Side-chain replacements in a minibinder against a Terriglobales thioredoxin

The target was a thiol-disulfide isomerase/thioredoxin from Terriglobales, possibly one domain of the full protein: MASAQLTSPGTARTAPNFSRLDLNHNNIRLSSYRGKVVLLNFWATWCGPCLTEMPIFTAWQREYGSEKFQVIGVSMDDGAPEVIAATRKMKIDYRVFMGDAHLGIAYGGVLGLPVTFLTDRNDKIRARYDGAADPEGLRKDIETLLRMK

The starting design was a helical minibinder of 89 residues: EELEEFEERLRRFFERRFGYNMFRYFRRVMREVFEDDGFEFNKEIEREFWEILLKEFDKVDPNDLEEFREAVLKAIAELIERLKERRAQ

Backbone model:
């Protein structure tokens, strides 16, 4: 399982901003989540390990609420119809939008899936997880970031 | 033939790191990156990309994902510069 140490705030990179339409045609802008810990998950419908993780993220979104925590899914699929179908089947209720290779490169290269980023409340990327993350480790990192100002 | 061996080597690397074959996805990402800059990613351009990447890959610890990502980004940048220079001539 993938694991990461939290990058210090002084050396952490600001997360590349984006402004896209989500699967419900509402605008999603990363900068609007300043003040929240964001779990940004690059995934695809054909990626088995991705699908295994997403119910866990759904449960965390419900557990931590939306005041200080937000899960955002970035689909690397070719088309929205299969993504819409998959998220409905899995009952994913957090926000998802269609990504692209350019966005992946902006985040330092998303050359395989899944890849998950955690931001702190100041839009700094504090962790990157390549491959399926250890849920206990990832939860601990989220909670650490939630305790920070 | 050399490219086929490198493709297989890269496929195995992806499978080891991500637990299944992600090579097809990787090729799509590469094609999209070049097409976004206005270059057709045909077989000749793809071959040139693999040749550049092979040289960078030989300098990389195959178990270090950060070094691998840096090598790929470096290969992309180098090929884009070559293509821009050809276009300007």
């Amino acid at each position: 399982m993938a694991s990461a140490q939290l990058t210090s705030p002084g050396t952490a990179r600001t997360a590349p901003n984006f402004s896209r339409l989500d699967l419900n045609h509402n605008n999603i802008r990363l900068s609007s989540y300043r003040g929240k810990v964001v779990l940004l998950n690059f995934w695809a419908t054909w990626c088995g390990p991705c699908l295994t993780e997403m119910p866990i993220f759904t449960a965390w979104q419900r557990e931590y609420g939306s005041e200080k925590f937000q899960v955002i899914g970035v689909s690397m699929d070719d088309g929205a119809p299969e993504v819409i179908a998959a998220t409905r089947k899995m009952k994913i209720d957090y926000r998802v939008f269609m990504g692209d290779a350019h966005l992946g490169i902006a985040y330092g290269g998303v050359l395989g899936l899944p890849v998950t980023f955690l931001t702190d409340r100041n839009d700094k990327i504090r962790a990157r997880y390549d491959g399926a993350a250890d849920p206990e480790g990832l939860r601990k990192d989220i909670e650490t970031l939630l305790r920070m100002k | 033939e050399e490219l086929e061996e490198f493709e297989e080597r890269l496929r195995r690397f992806f499978e080891r790191r991500f637990g299944y074959n992600m090579f097809r996805y990787f090729r799509r990402v590469m094609r999209e990156v070049f097409e976004d800059d206005g270059f057709e990613f045909n077989k000749e351009i793809e071959r040139e990309f693999w040749e550049i990447l092979l040289k960078e890959f030989d300098k990389v610890d195959p178990n270090d994902l950060e070094e691998f990502r840096e090598a790929v980004l470096k290969a992309i940048a180098e090929l884009i510069e070559r293509l821009k220079e050809r276009r300007a001539q």

The site centred on a target loop containing Val110, Leu111, Gly112 and Leu113, which offered both hydrophobic surface and backbone groups for hydrogen bonding. Around it lay the target's nonpolar Trp46, Met76, Ala101 and Ile105 and its charged Asp78, Arg128 and Asp130. The binder met this surface mainly with helices 1, 2 and 4.

All structures and outcomes described here were computed, and none was measured in an experiment. At each step a script made one or more replacements in the best design so far, called the parent, and the variant was compared with it.

Step 1, R69W in helix 4, scored below the parent. The binder's Arg69 had formed a salt bridge with target Asp130, despite lying near the like charge of target Arg128. Tryptophan lay against target Leu111 and Gly112 instead, and the binder shifted, losing some helix 1 contacts. Relief of the repulsion apparently did not make up for these losses.

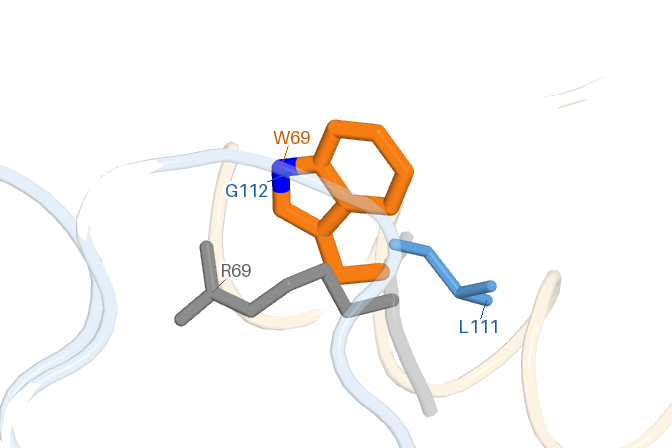
R69W beside target Leu111 and Gly112, with the old binder laid onto the new pose, the old side chain in gray, the new one in orange and target residues in blue. Throughout, dashed lines are the polar contacts of just the one model drawn; the text counts only contacts that most of the models share.

With V29A/E32L in helix 2, the modelled interaction became weaker in step 2. Replacing Glu32 removed a negative charge near target Asp78, but leucine gave up the packing against target Ala101 and only grazed His102. Ala29, like the valine before it, made little contact. The binder's Arg28 also lost its hydrogen bond to the backbone of target Met76, so part of the cost may have been indirect.

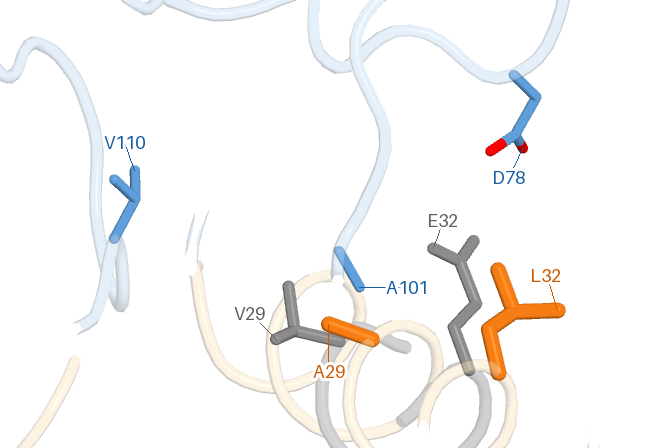
V29A/E32L with target Asp78, Ala101 and Val110.

In step 3, M22Q/F26E decreased predicted affinity sharply. In helix 2 of the parent, Met22 had rested on target Trp46, Gly112 and Leu113, and Phe26 on Leu111. The variant could not be placed reliably on the target. A carboxylate beside the nonpolar Leu111 was a plausible cause, although the two replacements were not separated.

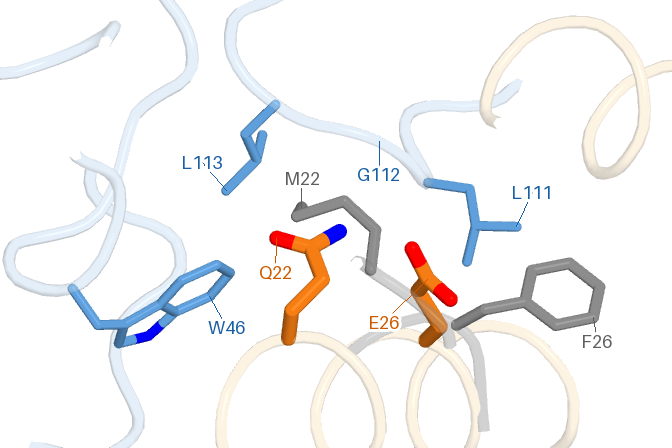
M22Q/F26E with target Trp46, Leu111, Gly112 and Leu113.

Step 4 introduced M30Q/V33K further along helix 2 and scored far below the parent. Met30 had brushed target Leu111, and Val33 had sat against target Ile105. The variant's binding geometry was uncertain, leaving only the inference that long polar or charged side chains suited this hydrophobic face poorly.

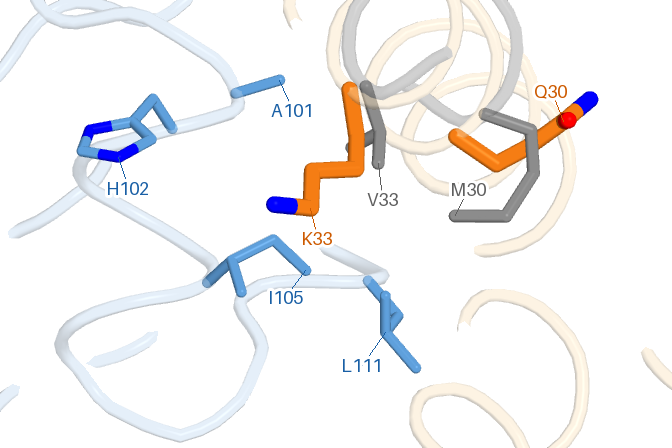
M30Q/V33K laid onto the earlier design's pose, with target Ala101, His102, Ile105 and Leu111.

F26L/M30K, in step 5, made the modelled interaction much weaker. Both original side chains had faced target Leu111, and again no dependable arrangement of the complex emerged. Shrinking the aromatic residue and adding a charge one turn away may have spoiled the nonpolar surroundings of that leucine, or the binder's own packing.

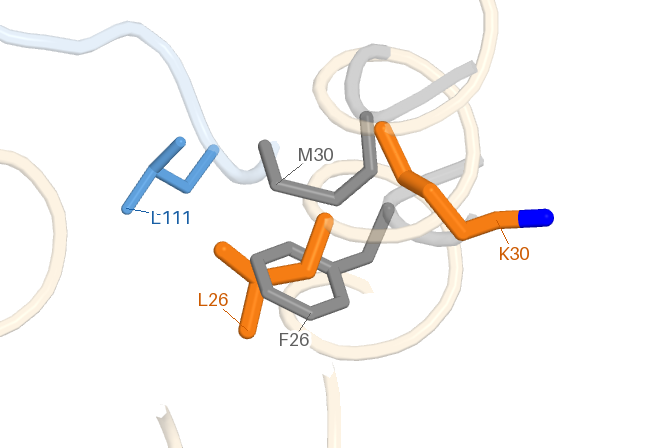
F26L/M30K laid onto the earlier design's pose, with target Leu111.

Step 6 combined F18W/F26W/L65M, and predicted affinity decreased. Phe18 in helix 1 had covered target Gly112, Leu113, Asp130 and Gly131, whereas Trp18 held no lasting contact. Met65 in helix 4 also lost the leucine's contact with Asp130. Trp26 stayed on target Leu111 and hydrogen-bonded to its backbone, but the binder's Tyr25 lost some of its packing on the loop. The larger rings may have been too bulky to seat together.

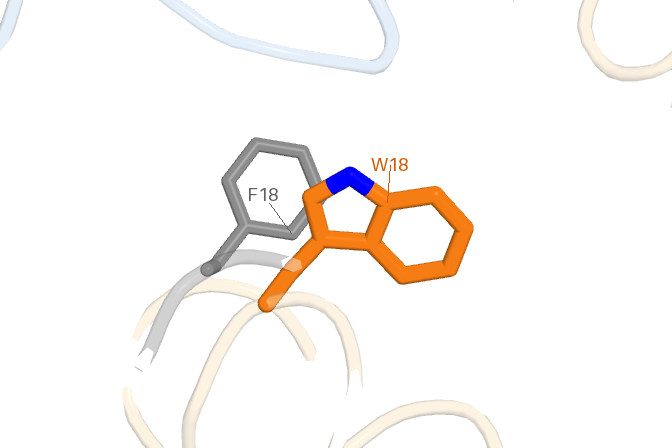
F18W with the old binder laid onto the new pose and no target residue near enough to be drawn.

In step 7, M22N/V33T scored far above the parent and took its place. Asn22 kept the methionine's contacts with target Trp46 and Gly112 and formed a hydrogen bond to the backbone of Leu113. A short amide is well suited to pairing with an exposed peptide group, which made this the likelier source of the gain, since Thr33 touched target Ile105 more lightly than valine had. Neither replacement was tested alone, however. Elsewhere, the binder's Asn21 reached Trp46, while its Phe14 left target Leu111.

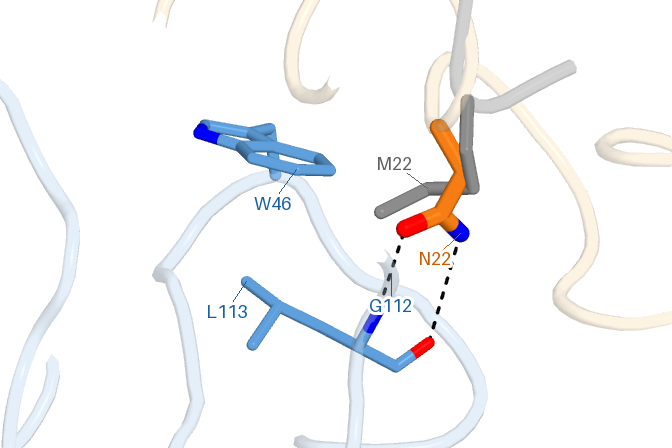
M22N with target Trp46, Gly112 and Leu113.

Step 8 placed Y20P in the loop between helices 1 and 2; predicted affinity increased, and the replacement was carried forward. Tyr20 had bonded to the backbone of target Leu113 in the starting design, but had no stable contact in the current parent. Proline only skimmed target Trp46, while the binder's Phe14 returned to target Leu111. Its restricted backbone may have steadied the loop and helped position helix 1.

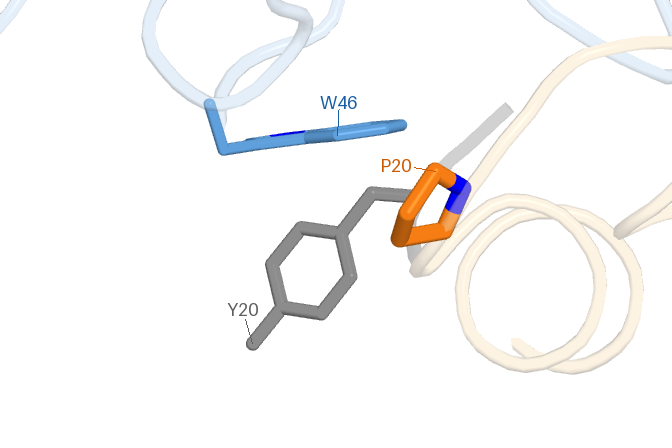
Y20P with target Trp46.

The modelled interaction weakened greatly with F18H/V29L/V72L in step 9. The smaller, more polar His18 retained only Gly112 from the target patch that phenylalanine had covered, and the binder's Arg17 lost a hydrogen bond to the backbone of target Asp130. Leu29 and Leu72 both lay against target Leu111, but the binder's Phe68 no longer did. Poorer coverage by helix 1 and crowding around Leu111 could each have contributed.

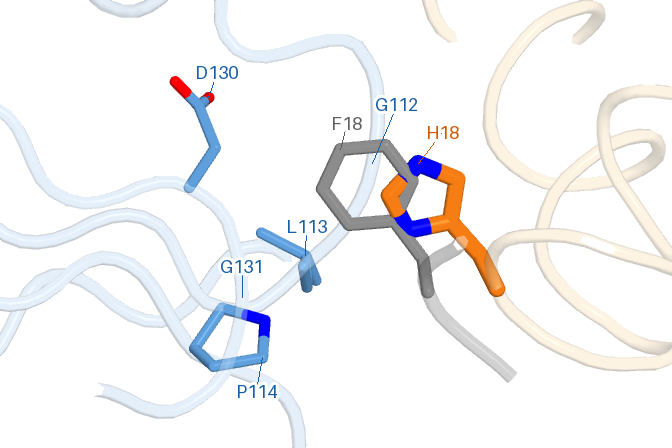
F18H with target Gly112, Leu113, Pro114, Asp130 and Gly131.

Step 10, Y25L/L73I, scored far below the parent. Tyr25 in helix 2 had spanned target Trp46, Met76 and Leu111 through Leu113, and had hydrogen-bonded to the backbone of Val110. Leucine kept much of this packing but reached neither Leu111 nor Val110. In helix 4, Ile73 held target Ile105 and lost Gly108. The shorter reach at position 25 seemed the likelier cause, though it was not isolated.

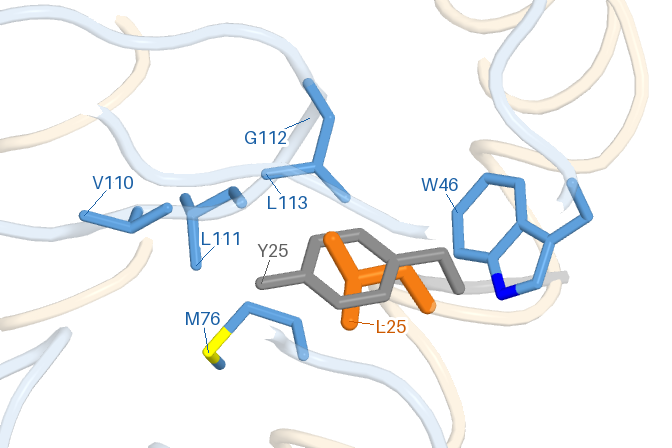
Y25L with target Trp46, Met76 and Val110 through Leu113.

In step 11, the single replacement N22L caused a large decrease in predicted affinity. Leucine is close to asparagine in size and still met target Trp46 and Gly112, but its side chain could not bond to the Leu113 backbone. Helix 1 lost contacts as well. This comparison suggested that the value of Asn22 lay in its amide more than in the space it filled.

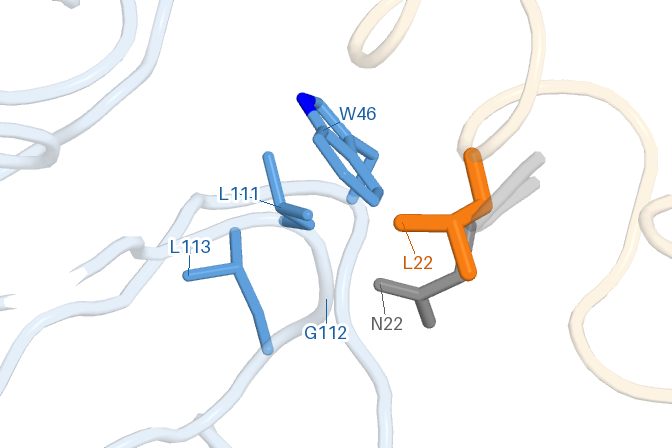
N22L with target Trp46, Leu111, Gly112 and Leu113.

R17Y/N22K followed in step 12 and left the modelled interaction much weaker. Lys22 extended along target Trp46, Cys47 and Leu113 without the asparagine's hydrogen bond. Tyr17 found no steady partner, where arginine had bonded to the backbone of target Asp130. Losing these links to the target's main chain probably outweighed the one that the binder's Arg69 gained at target Gly108.

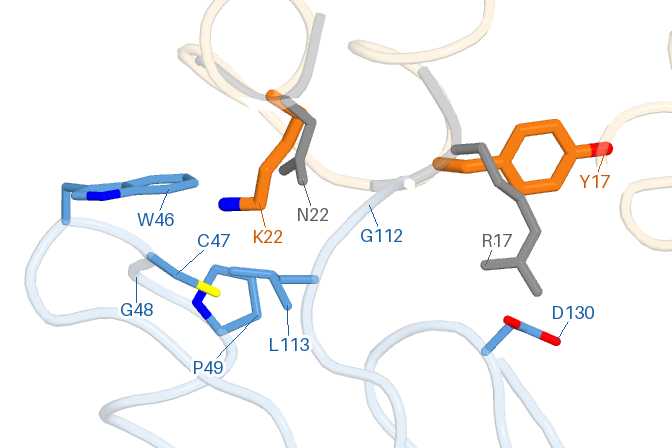
R17Y/N22K with target residues including Trp46, Cys47, Leu113 and Asp130.

Step 13, E2S/N21G/L65M, scored above the parent and became the new one. Position 2 had no persistent target contact before or after, Gly21 touched target Trp46 less than asparagine had, and Met65 rested on target Asp130 as leucine had done. The contacts did not explain the gain. Glycine may have eased the turn into helix 2, but this remained conjecture.

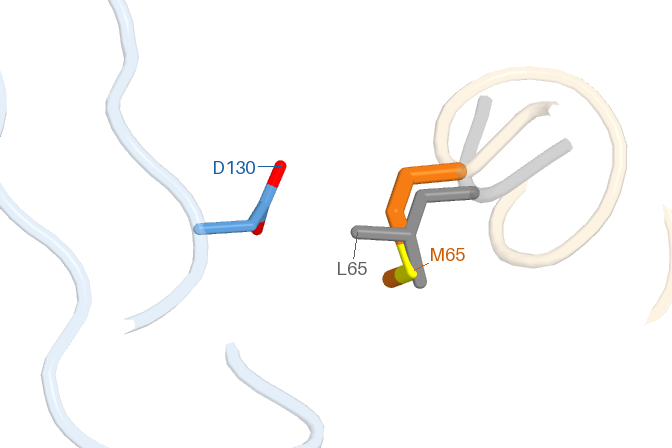
L65M with target Asp130.

Predicted affinity decreased with F18I/Y25F in step 14. Ile18 kept only target Gly112, giving up Leu113, Asp130 and Gly131, and the binder's Phe14 and Met65 also lost contacts. Phe25 preserved the tyrosine's packing but, lacking the hydroxyl, made no bond to target Val110. Either change could have mattered, although a branched aliphatic side chain seemed a poor substitute for the flat ring at position 18.

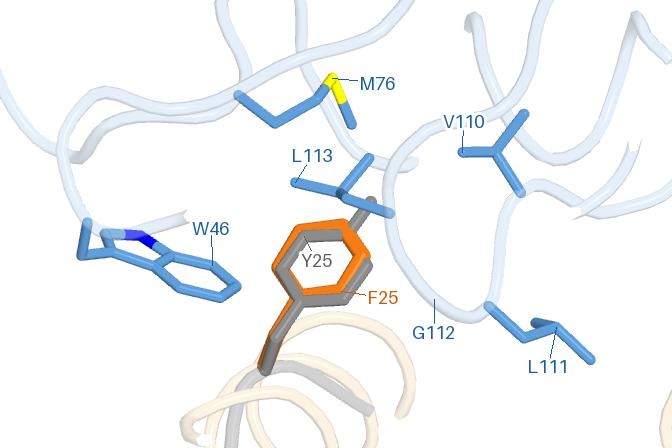
Y25F with target Trp46, Met76 and Val110 through Leu113.

Step 15, R28K in helix 2, scored about level with the parent, which was retained. Lysine reproduced both the salt bridge to target Asp78 and the hydrogen bond to the Met76 backbone, though not the arginine's packing against Asp78. A positive charge on a long side chain appeared to be sufficient here.

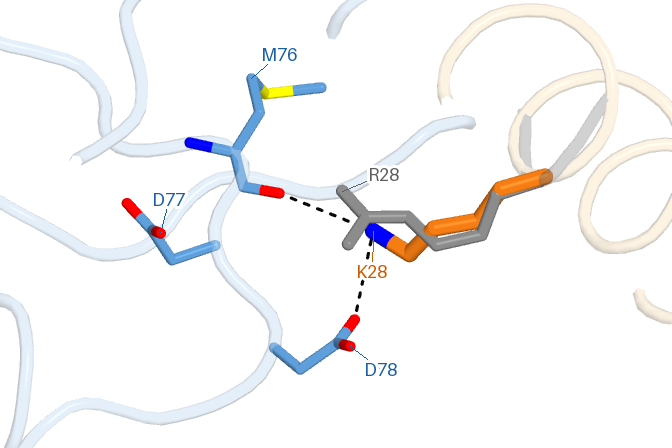
R28K with target Met76, Asp77 and Asp78.

In step 16, Y25F/E32Q left the modelled interaction essentially unchanged and was not adopted. Phe25 again kept the ring contacts without the bond to target Val110. Gln32 removed the like charge near target Asp78 and settled on Ala101, while the binder's Arg28 lost its bond to target Met76. The hydroxyl was therefore probably either of modest value or offset by the glutamine. The first reading would point to F18I as the main cost in step 14.

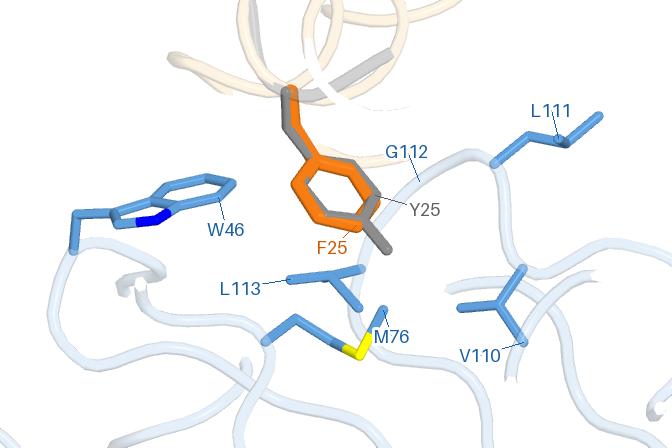
Y25F among target Trp46, Met76, Val110, Leu111, Gly112 and Leu113.

With F18Y/R69N in step 17, predicted affinity stayed about the same, and the parent was kept. Tyr18 covered the same patch as phenylalanine and added a hydrogen bond to target Asp130. The short Asn69 made only glancing contacts, shedding both the salt bridge to Asp130 and the repulsion from target Arg128. These effects may have cancelled. The result also suggested that the bulk of tryptophan had mattered in step 1, beyond the missing salt bridge.

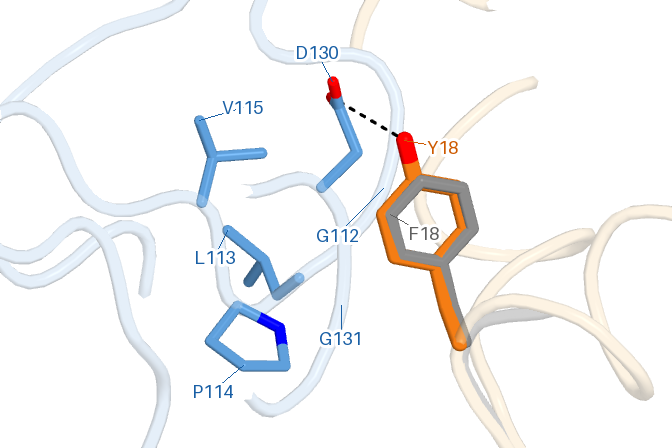
F18Y with target Gly112 through Val115, Asp130 and Gly131.

Step 18 brought N22F/Y25T/D36T into helix 2 and scored far below the parent. Phe22 lay on target Trp46, Leu111 and Gly112 but made no bond to the Leu113 backbone. Thr25 stayed by target Trp46 and Met76 and lost the tyrosine's hold on the central loop. The binder shifted, and its Phe18 left target Asp130 and Gly131. New hydrogen bonds, including those from Thr25 to Trp46 and from Thr36 to target His102, evidently did not compensate.

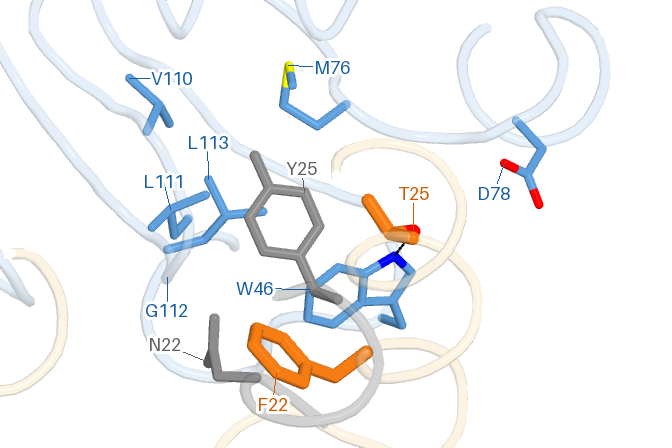
N22F/Y25T with target Trp46, Met76, Asp78 and Val110 through Leu113.

The best design overall came from step 13 and carried E2S/Y20P/N21G/M22N/V33T/L65M. It scored far above the starting design, and its interface was predicted with confidence.

Its sequence was: ESLEEFEERLRRFFERRFGPGNFRYFRRVMRETFEDDGFEFNKEIEREFWEILLKEFDKVDPNDMEEFREAVLKAIAELIERLKERRAQ

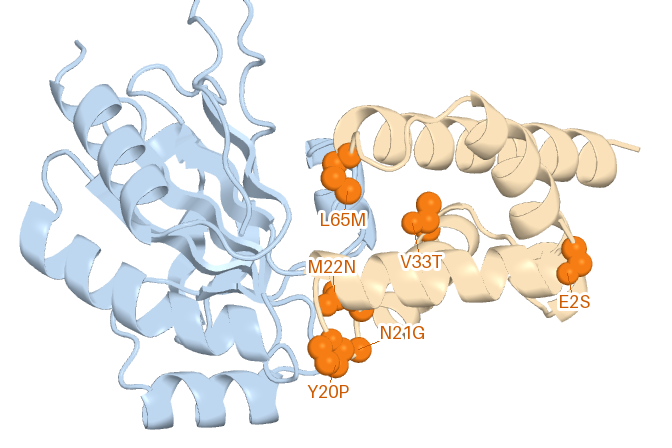
The whole final complex, with the target in pale blue, the binder in pale orange and the side chains that differ from the start as orange spheres.

Taken together, the predictions favored a binder that paired with the backbone of the target's Val110 to Leu113 loop while covering its nonpolar surface. The clearest preference was for asparagine at binder position 22, hydrogen-bonded to target Leu113. Aromatic rings were favored on either side, with phenylalanine or tyrosine at position 18 over target Gly112, Leu113, Asp130 and Gly131, and tyrosine, or phenylalanine alongside E32Q, at position 25 between Trp46, Met76 and the loop. The binder's Phe14, Phe26, Phe68 and Val72 surrounded target Leu111, and its Leu73 covered target Ile105. At the rim, arginine or lysine at position 28 served equally against target Asp78, while Arg17 and Arg69 engaged target Asp130, although Arg69 could be given up in the company of F18Y. In the binder's loop, proline was favored at position 20 despite making little contact.

The predictions disfavored leucine at position 22 and tryptophan at position 69, each tested alone. On the less direct evidence of combined replacements, they also argued against lysine or phenylalanine at 22, histidine, isoleucine or tryptophan at 18, loss of the ring at 25, and charged side chains at 26, 30 or 33, where the binder faced the target's Leu111 and Ile105.